Target, dynein light chain roadblock from Trypanosoma: MTSERVESVLELITYTKGVAGAVVCNRNGEPIRDSFQDLDRNRAVAYSNMAADLARDAALLFSADESLDAVRVRSLNNEIIIKCHEEFLLVVIQELTK

Starting binder, an antibody Fv: VH: QVQLQESGPGLVAPSQSLSITCTVSGFPLKYYDVNWVRQPPGKGLEWLGMINANGKTAYNSALKSRLSISKDNSKSQVFLKMNSLHTDDTARYYCAREKYYAMAYWGQGTTLTVSS VL: DIVLTQSPASLSASVGETVTITCRASGNVFTLVAWYQQKQGKSPQLLVYYASNLADGVPSRFSGSGSGTQYSLKINSLQPEDFGSYYCQHEFTTPFTFGGGTKLEIK

Folding the sequences together gives this model.
């Protein structure tokens, strides 16, 4: 149920134009699932750890009564979107078009 | 409930080929990674290879020239093929489903004996 | 390929003792380490994933730890059902190799 819903969301996200990949991790930065086509876990580990740190630090910008919903980080060619849920983070890596 | 079951020929002569089928139920195969592992009698576990949800494969470095893994999502089946069998390939062969980057669900395994 | 060196290869212990099994990787596996238990004649069963997380239904007397290249499985207060073989495995980069195993026997 929750696991199949995560798979369905990841499948839909990865077929979205411009998406390079996605990973779901827990709030401690431990990866649960990823959509990267490579079999090695380098990217899953790196994005999960970074997303957990960023979400934790970004939450400090807001009052204790306000839950962080998302973090969006943009570089010249890419955007990383971290969607914050109660128990997990959804990390989406998007290539920007010119 | 998640289930995996291996089926194979049992006995095969040296130099011939092996084909083992892993039939799965309780989950849609298109969303999950499946591994193959073998265990020679009285010995440890040896990872053979995997096929991910998207159909990409990786193999044991020492065996990769002889191995092929494929699947049919609509039939809920994963296939292991191994060519040029040796008596050293005698083992129990398992398929296992990934969860949390670990093999969380295992089949009961099927025994292959390679003998003249 | 990353090689996992598991020690000891065999271990004798009594019910109620605490034992530790170690797994050394030839390269960093970034806590992507799993531990499996296999009882004689049975399929392996997952005990620990991501180095320290217990799989569902695994008793709290089991614990995993480690980082980098050094990992361990600890079993507190051994029970009769804990005797069997134990394997570590990594899933950082393919091939996802296993350790050589540790056979835990009744003293």
């Amino acid at each position: 149920m929750t696991s199949e819903r995560v798979e369905s969301v990841l499948e839909l996200i990865t077929y979205t134009k411009g998406v390079a990949g996605a990973v779901v991790c827990n709030r401690n930065g431990e990866p649960i699932r990823d959509s990267f086509q490579d079999l090695d876990r380098n990217r899953a580990v790196a994005y999960s750890n970074m997303a957990a740190d960023l979400a934790r630090d970004a939450a400090l910008l807001f009052s204790a009564d306000e839950s962080l919903d998302a973090v969006r980080v943009r570089s010249l060619n890419n955007e990383i979107i971290i969607k914050c849920h109660e128990e997990f983070l959804l990390v989406v890596i998007q290539e920007l078009t010119k | 409930q998640v289930q995996l079951q291996e089926s194979g020929p049992g006995l095969v002569a040296p130099s011939q080929s092996l084909s083992i089928t892993c039939t799965v139920s309780g989950f849609p195969l298109k969303y999950y990674d499946v591994n193959w592992v073998r265990q020679p009698p009285g010995k440890g576990l040896e990872w053979l290879g995997m096929i991910n949800a998207n159909g990409k494969t990786a193999y044991n470095s020492a065996l990769k020239s002889r191995l092929s893994i494929s699947k049919d999502n609509s039939k809920s089946q994963v296939f292991l093929k191994m060519n040029s069998l040796h008596t050293d390939d005698t083992a129990r062969y398992y398929c296992a489903r990934e969860k949390y980057y670990a093999m969380a669900y295992w089949g009961q395994g099927t025994t292959l004996t390679v003998s003249s | 390929d990353i090689v996992l060196t598991q020690s000891p290869a065999s271990l004798s212990a009594s019910v109620g003792e605490t034992v530790t099994i170690t797994c050394r990787a030839s390269g960093n596996v970034f806590t992507l380490v799993a531990w499996y238990q296999q009882k004689q004649g049975k399929s392996p069963q997952l005990l620990v994933y991501y180095a320290s997380n217990l799989a569902d239904g695994v008793p709290s007397r089991f614990s995993g730890s480690g980082s980098g290249t050094q990992y361990s499985l600890k079993i507190n207060s051994l029970q009769p059902e804990d005797f069997g073989s134990y394997y570590c495995q990594h899933e950082f980069t393919t091939p996802f190799t296993f350790g050589g195993g540790t056979k835990l026997e009744i003293k």

The target site centred on a strand (I32, R33, D34) and its flanking loops (G29 to P31, Q37 to R41), bordered by helical residues including E7, E11, N42 and V45. Binder residues are marked heavy-chain or light-chain and numbered sequentially along each chain; unmarked residues are the target's. All structures and effects on binding were computed, not measured. Each design was made from, and compared with, the template, the best binder at that point.

In the starting binder, heavy-chain Y31L + Y101H was predicted to reduce binding greatly. Heavy-chain Y31 (CDR-H1) had lain against E7 and hydrogen-bonded to E11, while heavy-chain Y101 (CDR-H3) had rested on P31, I32 and R41 and hydrogen-bonded to D34. The mutant could not be placed reliably on the target, and the loss could not be assigned to either tyrosine.

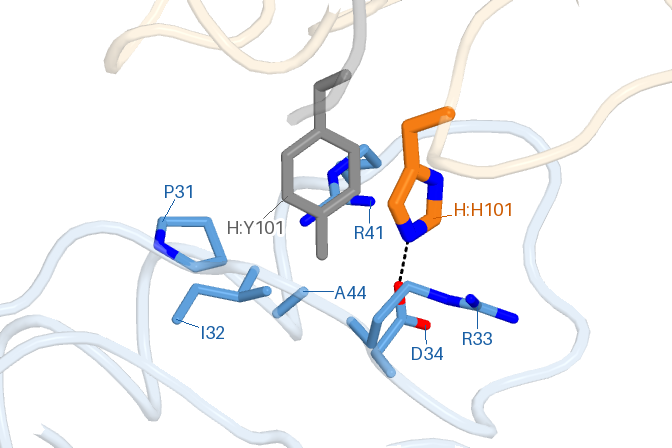
Heavy-chain Y101H near P31, I32, D34 and R41, with the old side chain gray, the new one orange and target residues blue. Each close-up shows one of several predicted models, with close polar atoms joined by dashes; the description keeps to bonds found in a majority of the models.

The variant heavy-chain Y31Q + Y101I + light-chain F92Q was predicted to be strongly affinity-lowering. It removed the same tyrosines and the CDR-L3 ring that lay against R41 and N42. No dependable complex emerged, although isoleucine could not have reproduced the hydrogen bond to D34.

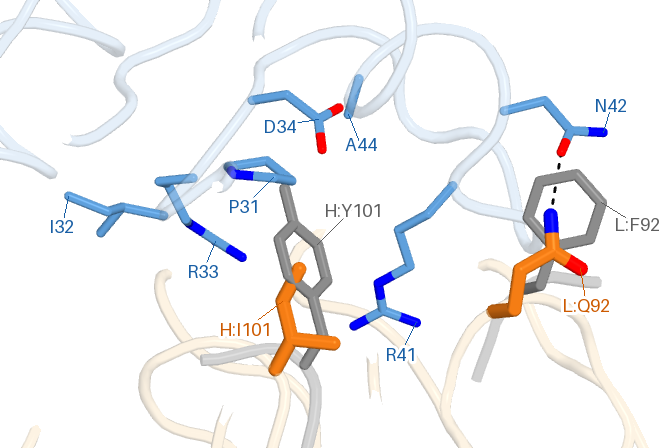
Heavy-chain Y101I and light-chain F92Q near I32, D34, R41 and N42.

Relative to the template, heavy-chain Y32F + light-chain F92Y gave an about equivalent predicted binder. Heavy-chain position 32 only grazed the target with either ring. Light-chain Y92 kept the backbone hydrogen bond with R41 and also reached V45, without evident benefit. The template was unchanged.

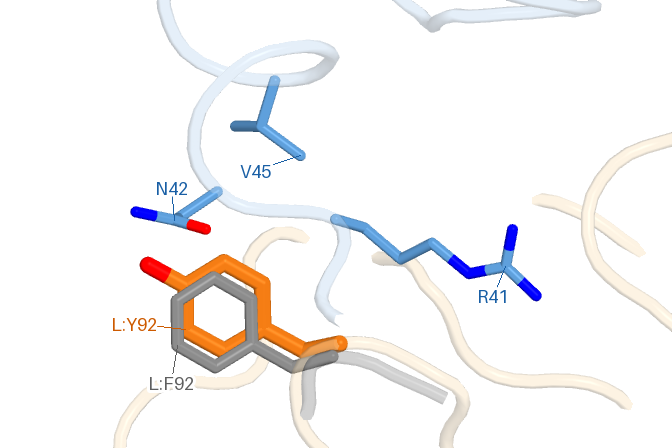
Light-chain F92Y beside R41, N42 and V45.

With heavy-chain Y100R + light-chain F30N, the modelled interaction was favoured. Heavy-chain R100 lay against I32 as the tyrosine had, and light-chain N30 (CDR-L1) met V45 more closely than the phenylalanine. Heavy-chain Y101 also gained contact with R33. A positive charge may suit this largely acidic site, but neither mutation was isolated. This design became the template.

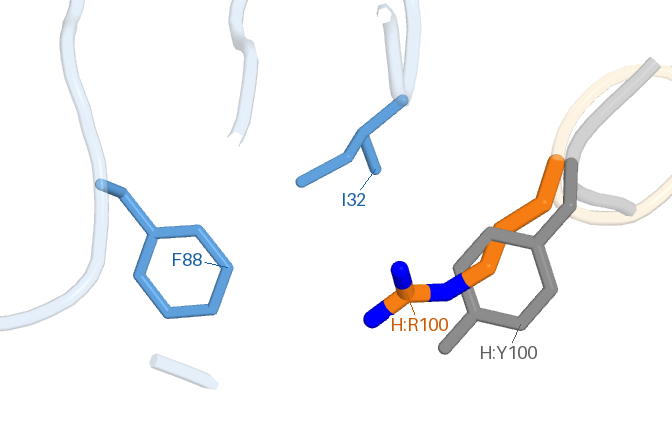
Heavy-chain Y100R with I32 and F88.

In this binder, heavy-chain Y101F + light-chain L32P + Y50H was predicted to weaken binding severely. Phenylalanine lacks the hydroxyl with which heavy-chain Y101 could bond to D34. Light-chain L32 had covered R41 and V45, and light-chain Y50 (CDR-L2) had covered E30 and P31. With all three altered and the binding mode uncertain, their effects could not be separated.

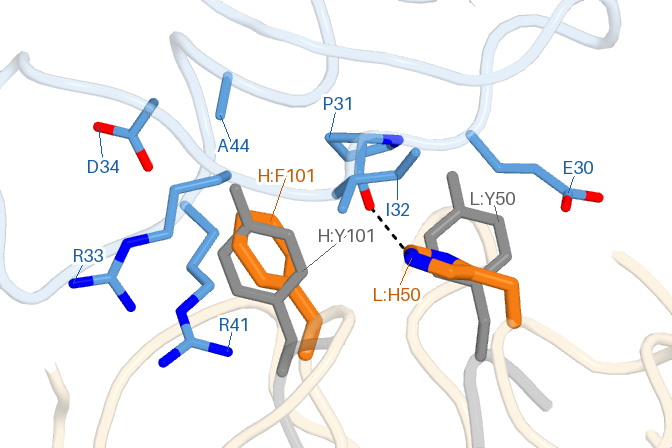
Heavy-chain Y101F and light-chain Y50H near E30, P31, D34 and R41.

The variant heavy-chain D33E + light-chain T93G was computed to be affinity-lowering. The longer heavy-chain E33 formed a salt bridge with R41, which the aspartate had only brushed in this template. However, glycine gave up most of the threonine's contact with D40, and light-chain F96 lost R41. The new charge pair apparently did not compensate.

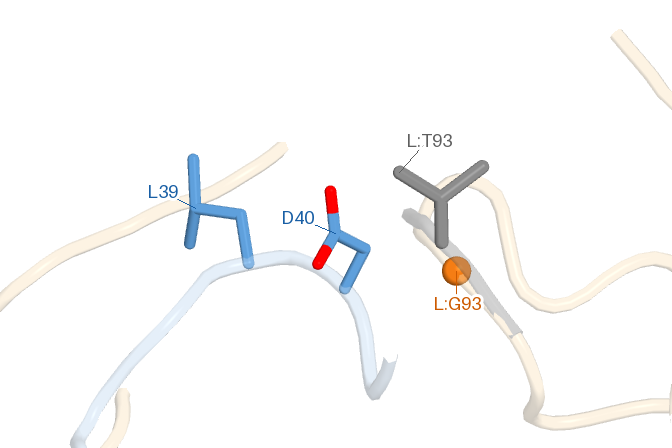
Light-chain T93G beside L39 and D40.

Against the template, heavy-chain D33S + E98D made a poorer predicted binder. Heavy-chain D98 formed a salt bridge with R41, where the glutamate had been marginal, but heavy-chain S33 had no lasting contact. Despite gains elsewhere, heavy-chain Y31 lost its bond to E11, light-chain L32 lost V45 and light-chain F96 lost R41. Again, a new salt bridge came with poorer packing nearby.

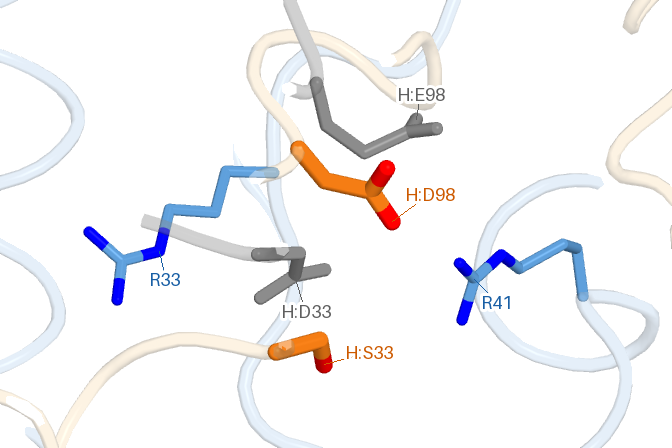
Heavy-chain E98D and D33S with R33 and R41.

Under heavy-chain Y31T + light-chain E91H + F96E, the interaction was predicted to be strongly disfavoured. Heavy-chain T31 held none of the tyrosine's contacts with E7, E11 and R33. In CDR-L3, the salt bridge to R41 moved from light-chain position 91 to 96, at the cost of the ring that had flanked the arginine. Hydrogen bonds to E30 and the D34 backbone also disappeared, suggesting a wider disturbance.

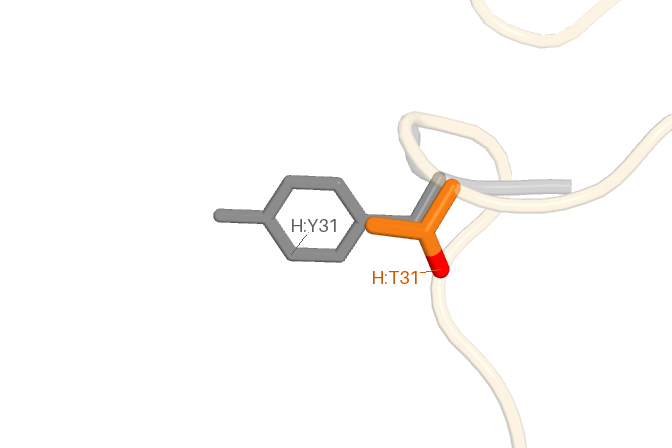
Heavy-chain Y31T, with the old binder laid onto the new pose and no target residue close enough to be drawn.

In the same template, light-chain L32D + T93V was expected to reduce binding sharply. The first mutation put a charge where leucine had touched R41 and the nonpolar V45; the second removed a hydroxyl beside D40. Burying a carboxylate against valine may have been costly, but there was no trustworthy model of the complex to confirm this.

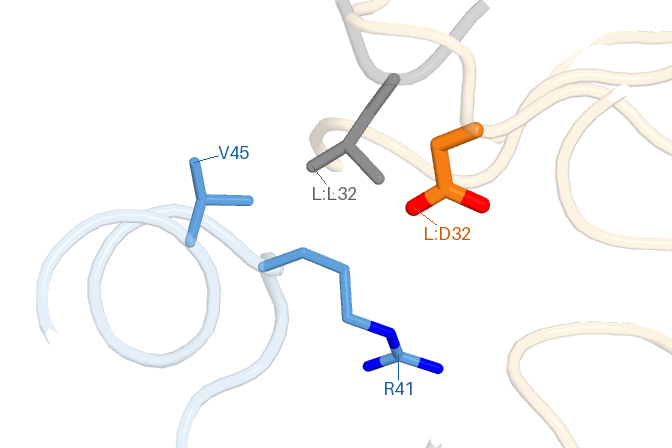
Light-chain L32D beside R41 and V45.

The variant heavy-chain Y31S + N52L + light-chain F92L was predicted to be affinity-enhancing. Heavy-chain L52 (CDR-H2) settled against Q37 and L39, where asparagine had only skimmed Q37, plausibly giving L39 a better nonpolar partner. Heavy-chain S31 gave up E11 but kept E7 and the backbone bond to R33. Light-chain L92 retained N42 and the backbone bond with R41. Heavy-chain N54 and light-chain N30 gained hydrogen bonds to Q37 and N42, respectively. All three mutations were carried forward.

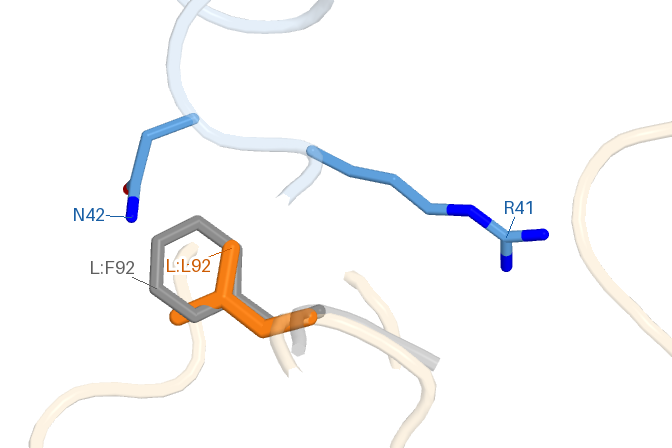
Light-chain F92L beside R41 and N42.

Relative to the new template, heavy-chain T57Y + light-chain L92G was modelled as a roughly equivalent binder. Heavy-chain position 57 remained at the fringe of L39. Light-chain G92 lost N42 but kept its backbone bond with R41, suggesting that the main chain mattered more than the side chain here. Neither mutation was kept.

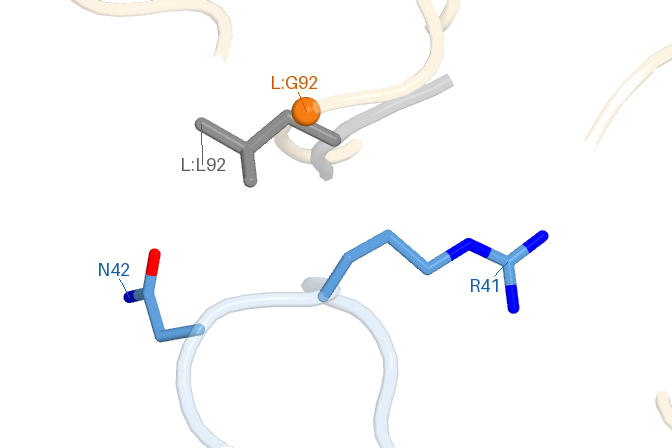
Light-chain L92G beside R41 and N42.

With heavy-chain P28S + S31L, the predicted interaction was essentially unaffected, and the template stood. Heavy-chain position 28 stayed clear of the target, while heavy-chain L31 exchanged E7 for E11 and kept the backbone bond to R33. This tolerance of leucine pointed to heavy-chain Y101H as the likelier cause of the first design's loss, although the backgrounds differed.

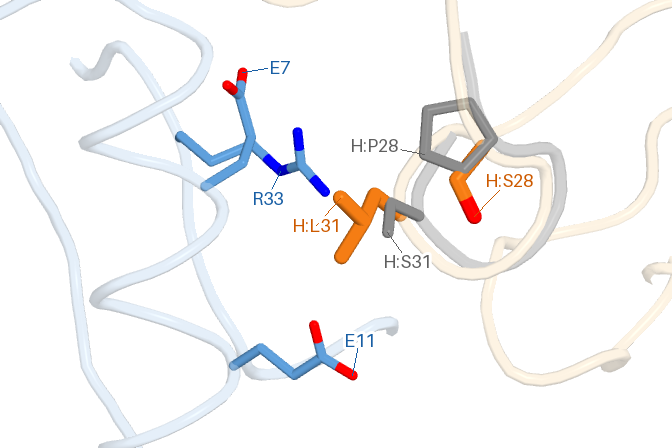
Heavy-chain S31L and P28S with E7, E11 and R33.

In this binder, heavy-chain Y101R + light-chain Y50W + F96W was predicted to reduce binding greatly. It enlarged the rings facing E30, P31 and R41, and placed an arginine where tyrosine had lain against R33 and R41. Crowding and charge repulsion were both plausible, but the complex was too uncertain to show either.

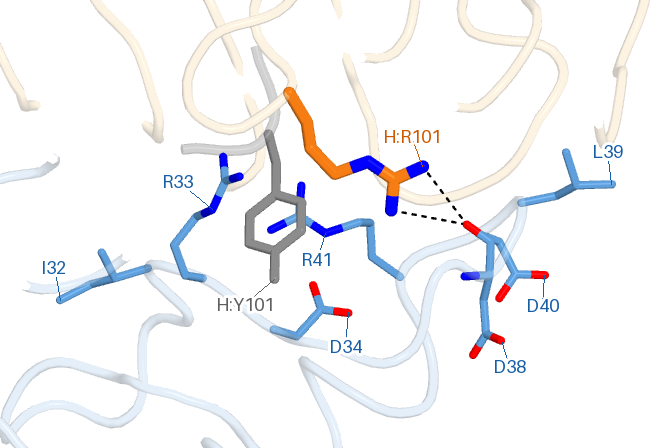
Heavy-chain Y101R near R33, D34, D38 and R41.

The variant heavy-chain A58G + light-chain N53S + E91N was computed to be affinity-enhancing. Light-chain N91 lost the salt bridge to R41 but kept the backbone bond, and light-chain S53 preserved the hydrogen bond to E30. Heavy-chain G58 largely withdrew from L39, while heavy-chain M50 gained L39, heavy-chain L52 gained D38 and heavy-chain Y32 gained R33. A closer fit may have outweighed the lost salt bridge and a lost bond from heavy-chain N54 to Q37. This design became the template.

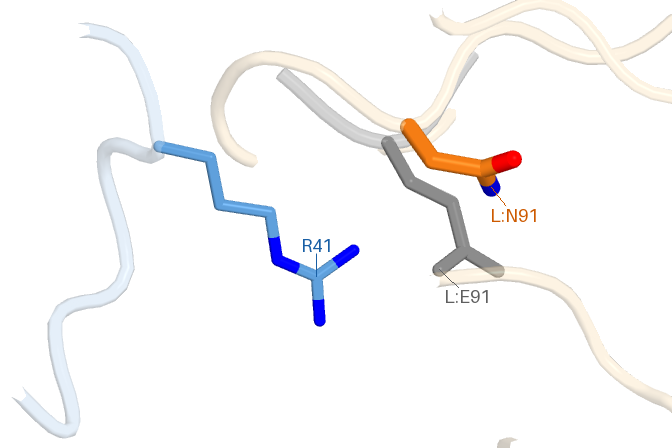
Light-chain E91N beside R41.

Compared with that template, heavy-chain S31V + Y32F + light-chain Y50S gave a poorer predicted binder. Heavy-chain V31 kept the backbone bond to R33, and the ring at heavy-chain position 32 shifted from R33 to E7. Light-chain S50 scarcely reached E30 and P31, which the tyrosine had covered. The template's salt bridges from heavy-chain R100 to E30 and heavy-chain D33 to R41 also vanished. Uncovering the E30 loop was a likely contributor.

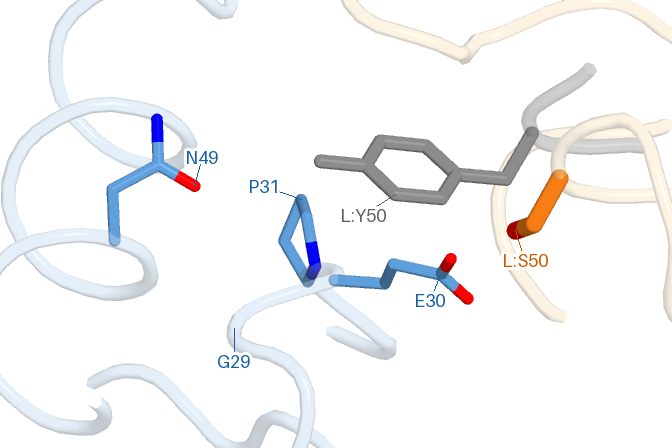
Light-chain Y50S near G29, E30, P31 and N49.

Under heavy-chain Y101W + light-chain Y50W + F96D, the modelled interaction was strongly disfavoured. Heavy-chain W101 reached A44 and V45 but lost I32, R33 and the hydrogen bonds to D34. Light-chain W50 still covered E30 and P31, although heavy-chain R100 lost its salt bridge to E30. Light-chain D96 did not replace the ring's contact with R41. Neither added bulk nor a complementary charge appeared to substitute for the original aromatics.

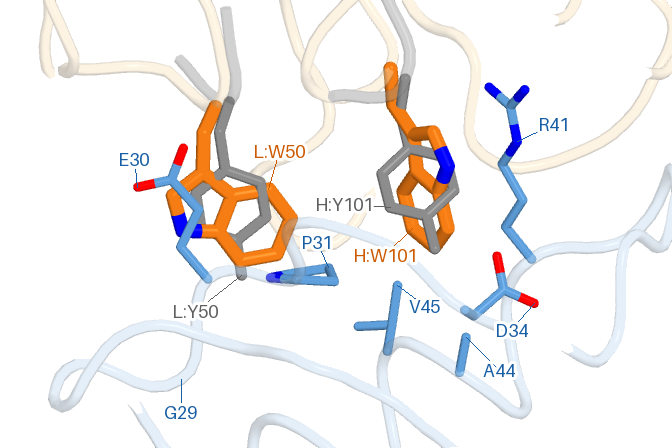
Heavy-chain Y101W and light-chain Y50W near E30, P31, D34, R41 and V45.

In the same template, heavy-chain K99D + light-chain T93K was predicted to boost binding. Light-chain K93 lay against D40 as the threonine had, adding a complementary charge though no salt bridge. Heavy-chain D99 just reached S3, whereas the lysine had made no stable contact. Heavy-chain Y32 moved from R33 to hydrogen-bond with S3, and heavy-chain D33 gained a salt bridge with R33. The benefit may have been electrostatic and partly indirect. Both mutations were kept.

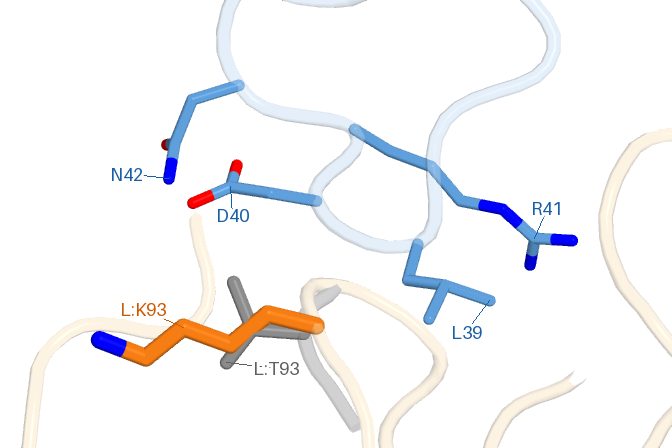
Light-chain T93K near L39, D40, R41 and N42.

That design was the best overall, with a confidently modelled interface and far better predicted binding than the start. It carried heavy-chain Y31S + N52L + A58G + K99D + Y100R and light-chain F30N + N53S + E91N + F92L + T93K.

Final binder: VH: QVQLQESGPGLVAPSQSLSITCTVSGFPLKSYDVNWVRQPPGKGLEWLGMILANGKTGYNSALKSRLSISKDNSKSQVFLKMNSLHTDDTARYYCAREDRYAMAYWGQGTTLTVSS VL: DIVLTQSPASLSASVGETVTITCRASGNVNTLVAWYQQKQGKSPQLLVYYASSLADGVPSRFSGSGSGTQYSLKINSLQPEDFGSYYCQHNLKTPFTFGGGTKLEIK

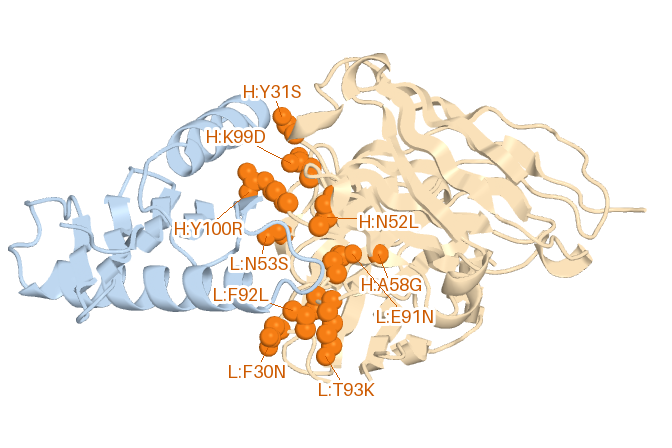
The final complex, with the target pale blue, the binder pale orange and side chains that differ from the start as orange spheres.

Overall, the predictions favoured tyrosine at heavy-chain 101, spanning P31 to R33 and R41 while hydrogen-bonding to D34. Every design that replaced it fared far worse, though always alongside other mutations. Around R41, they favoured acids at heavy-chain 33 and 98, leucine at light-chain 32, phenylalanine at light-chain 96 and backbone bonds from light-chain 91 and 92. The L39 loop suited nonpolar partners at heavy-chain 50 and 52. E30 and P31 suited tyrosine at light-chain 50, supported by arginine at heavy-chain 100 and a small polar residue at light-chain 53. Asparagine at light-chain 30 and lysine at light-chain 93 fitted N42 and D40, respectively.

Heavy-chain 31 and light-chain 92 accepted varied side chains where their backbone bonds survived. The predictions argued against trading the nonpolar contacts around R41 for extra acids, or stripping the side chains that covered E30, P31 and D40. Because mutations always came in groups, these preferences were inferences from combined effects.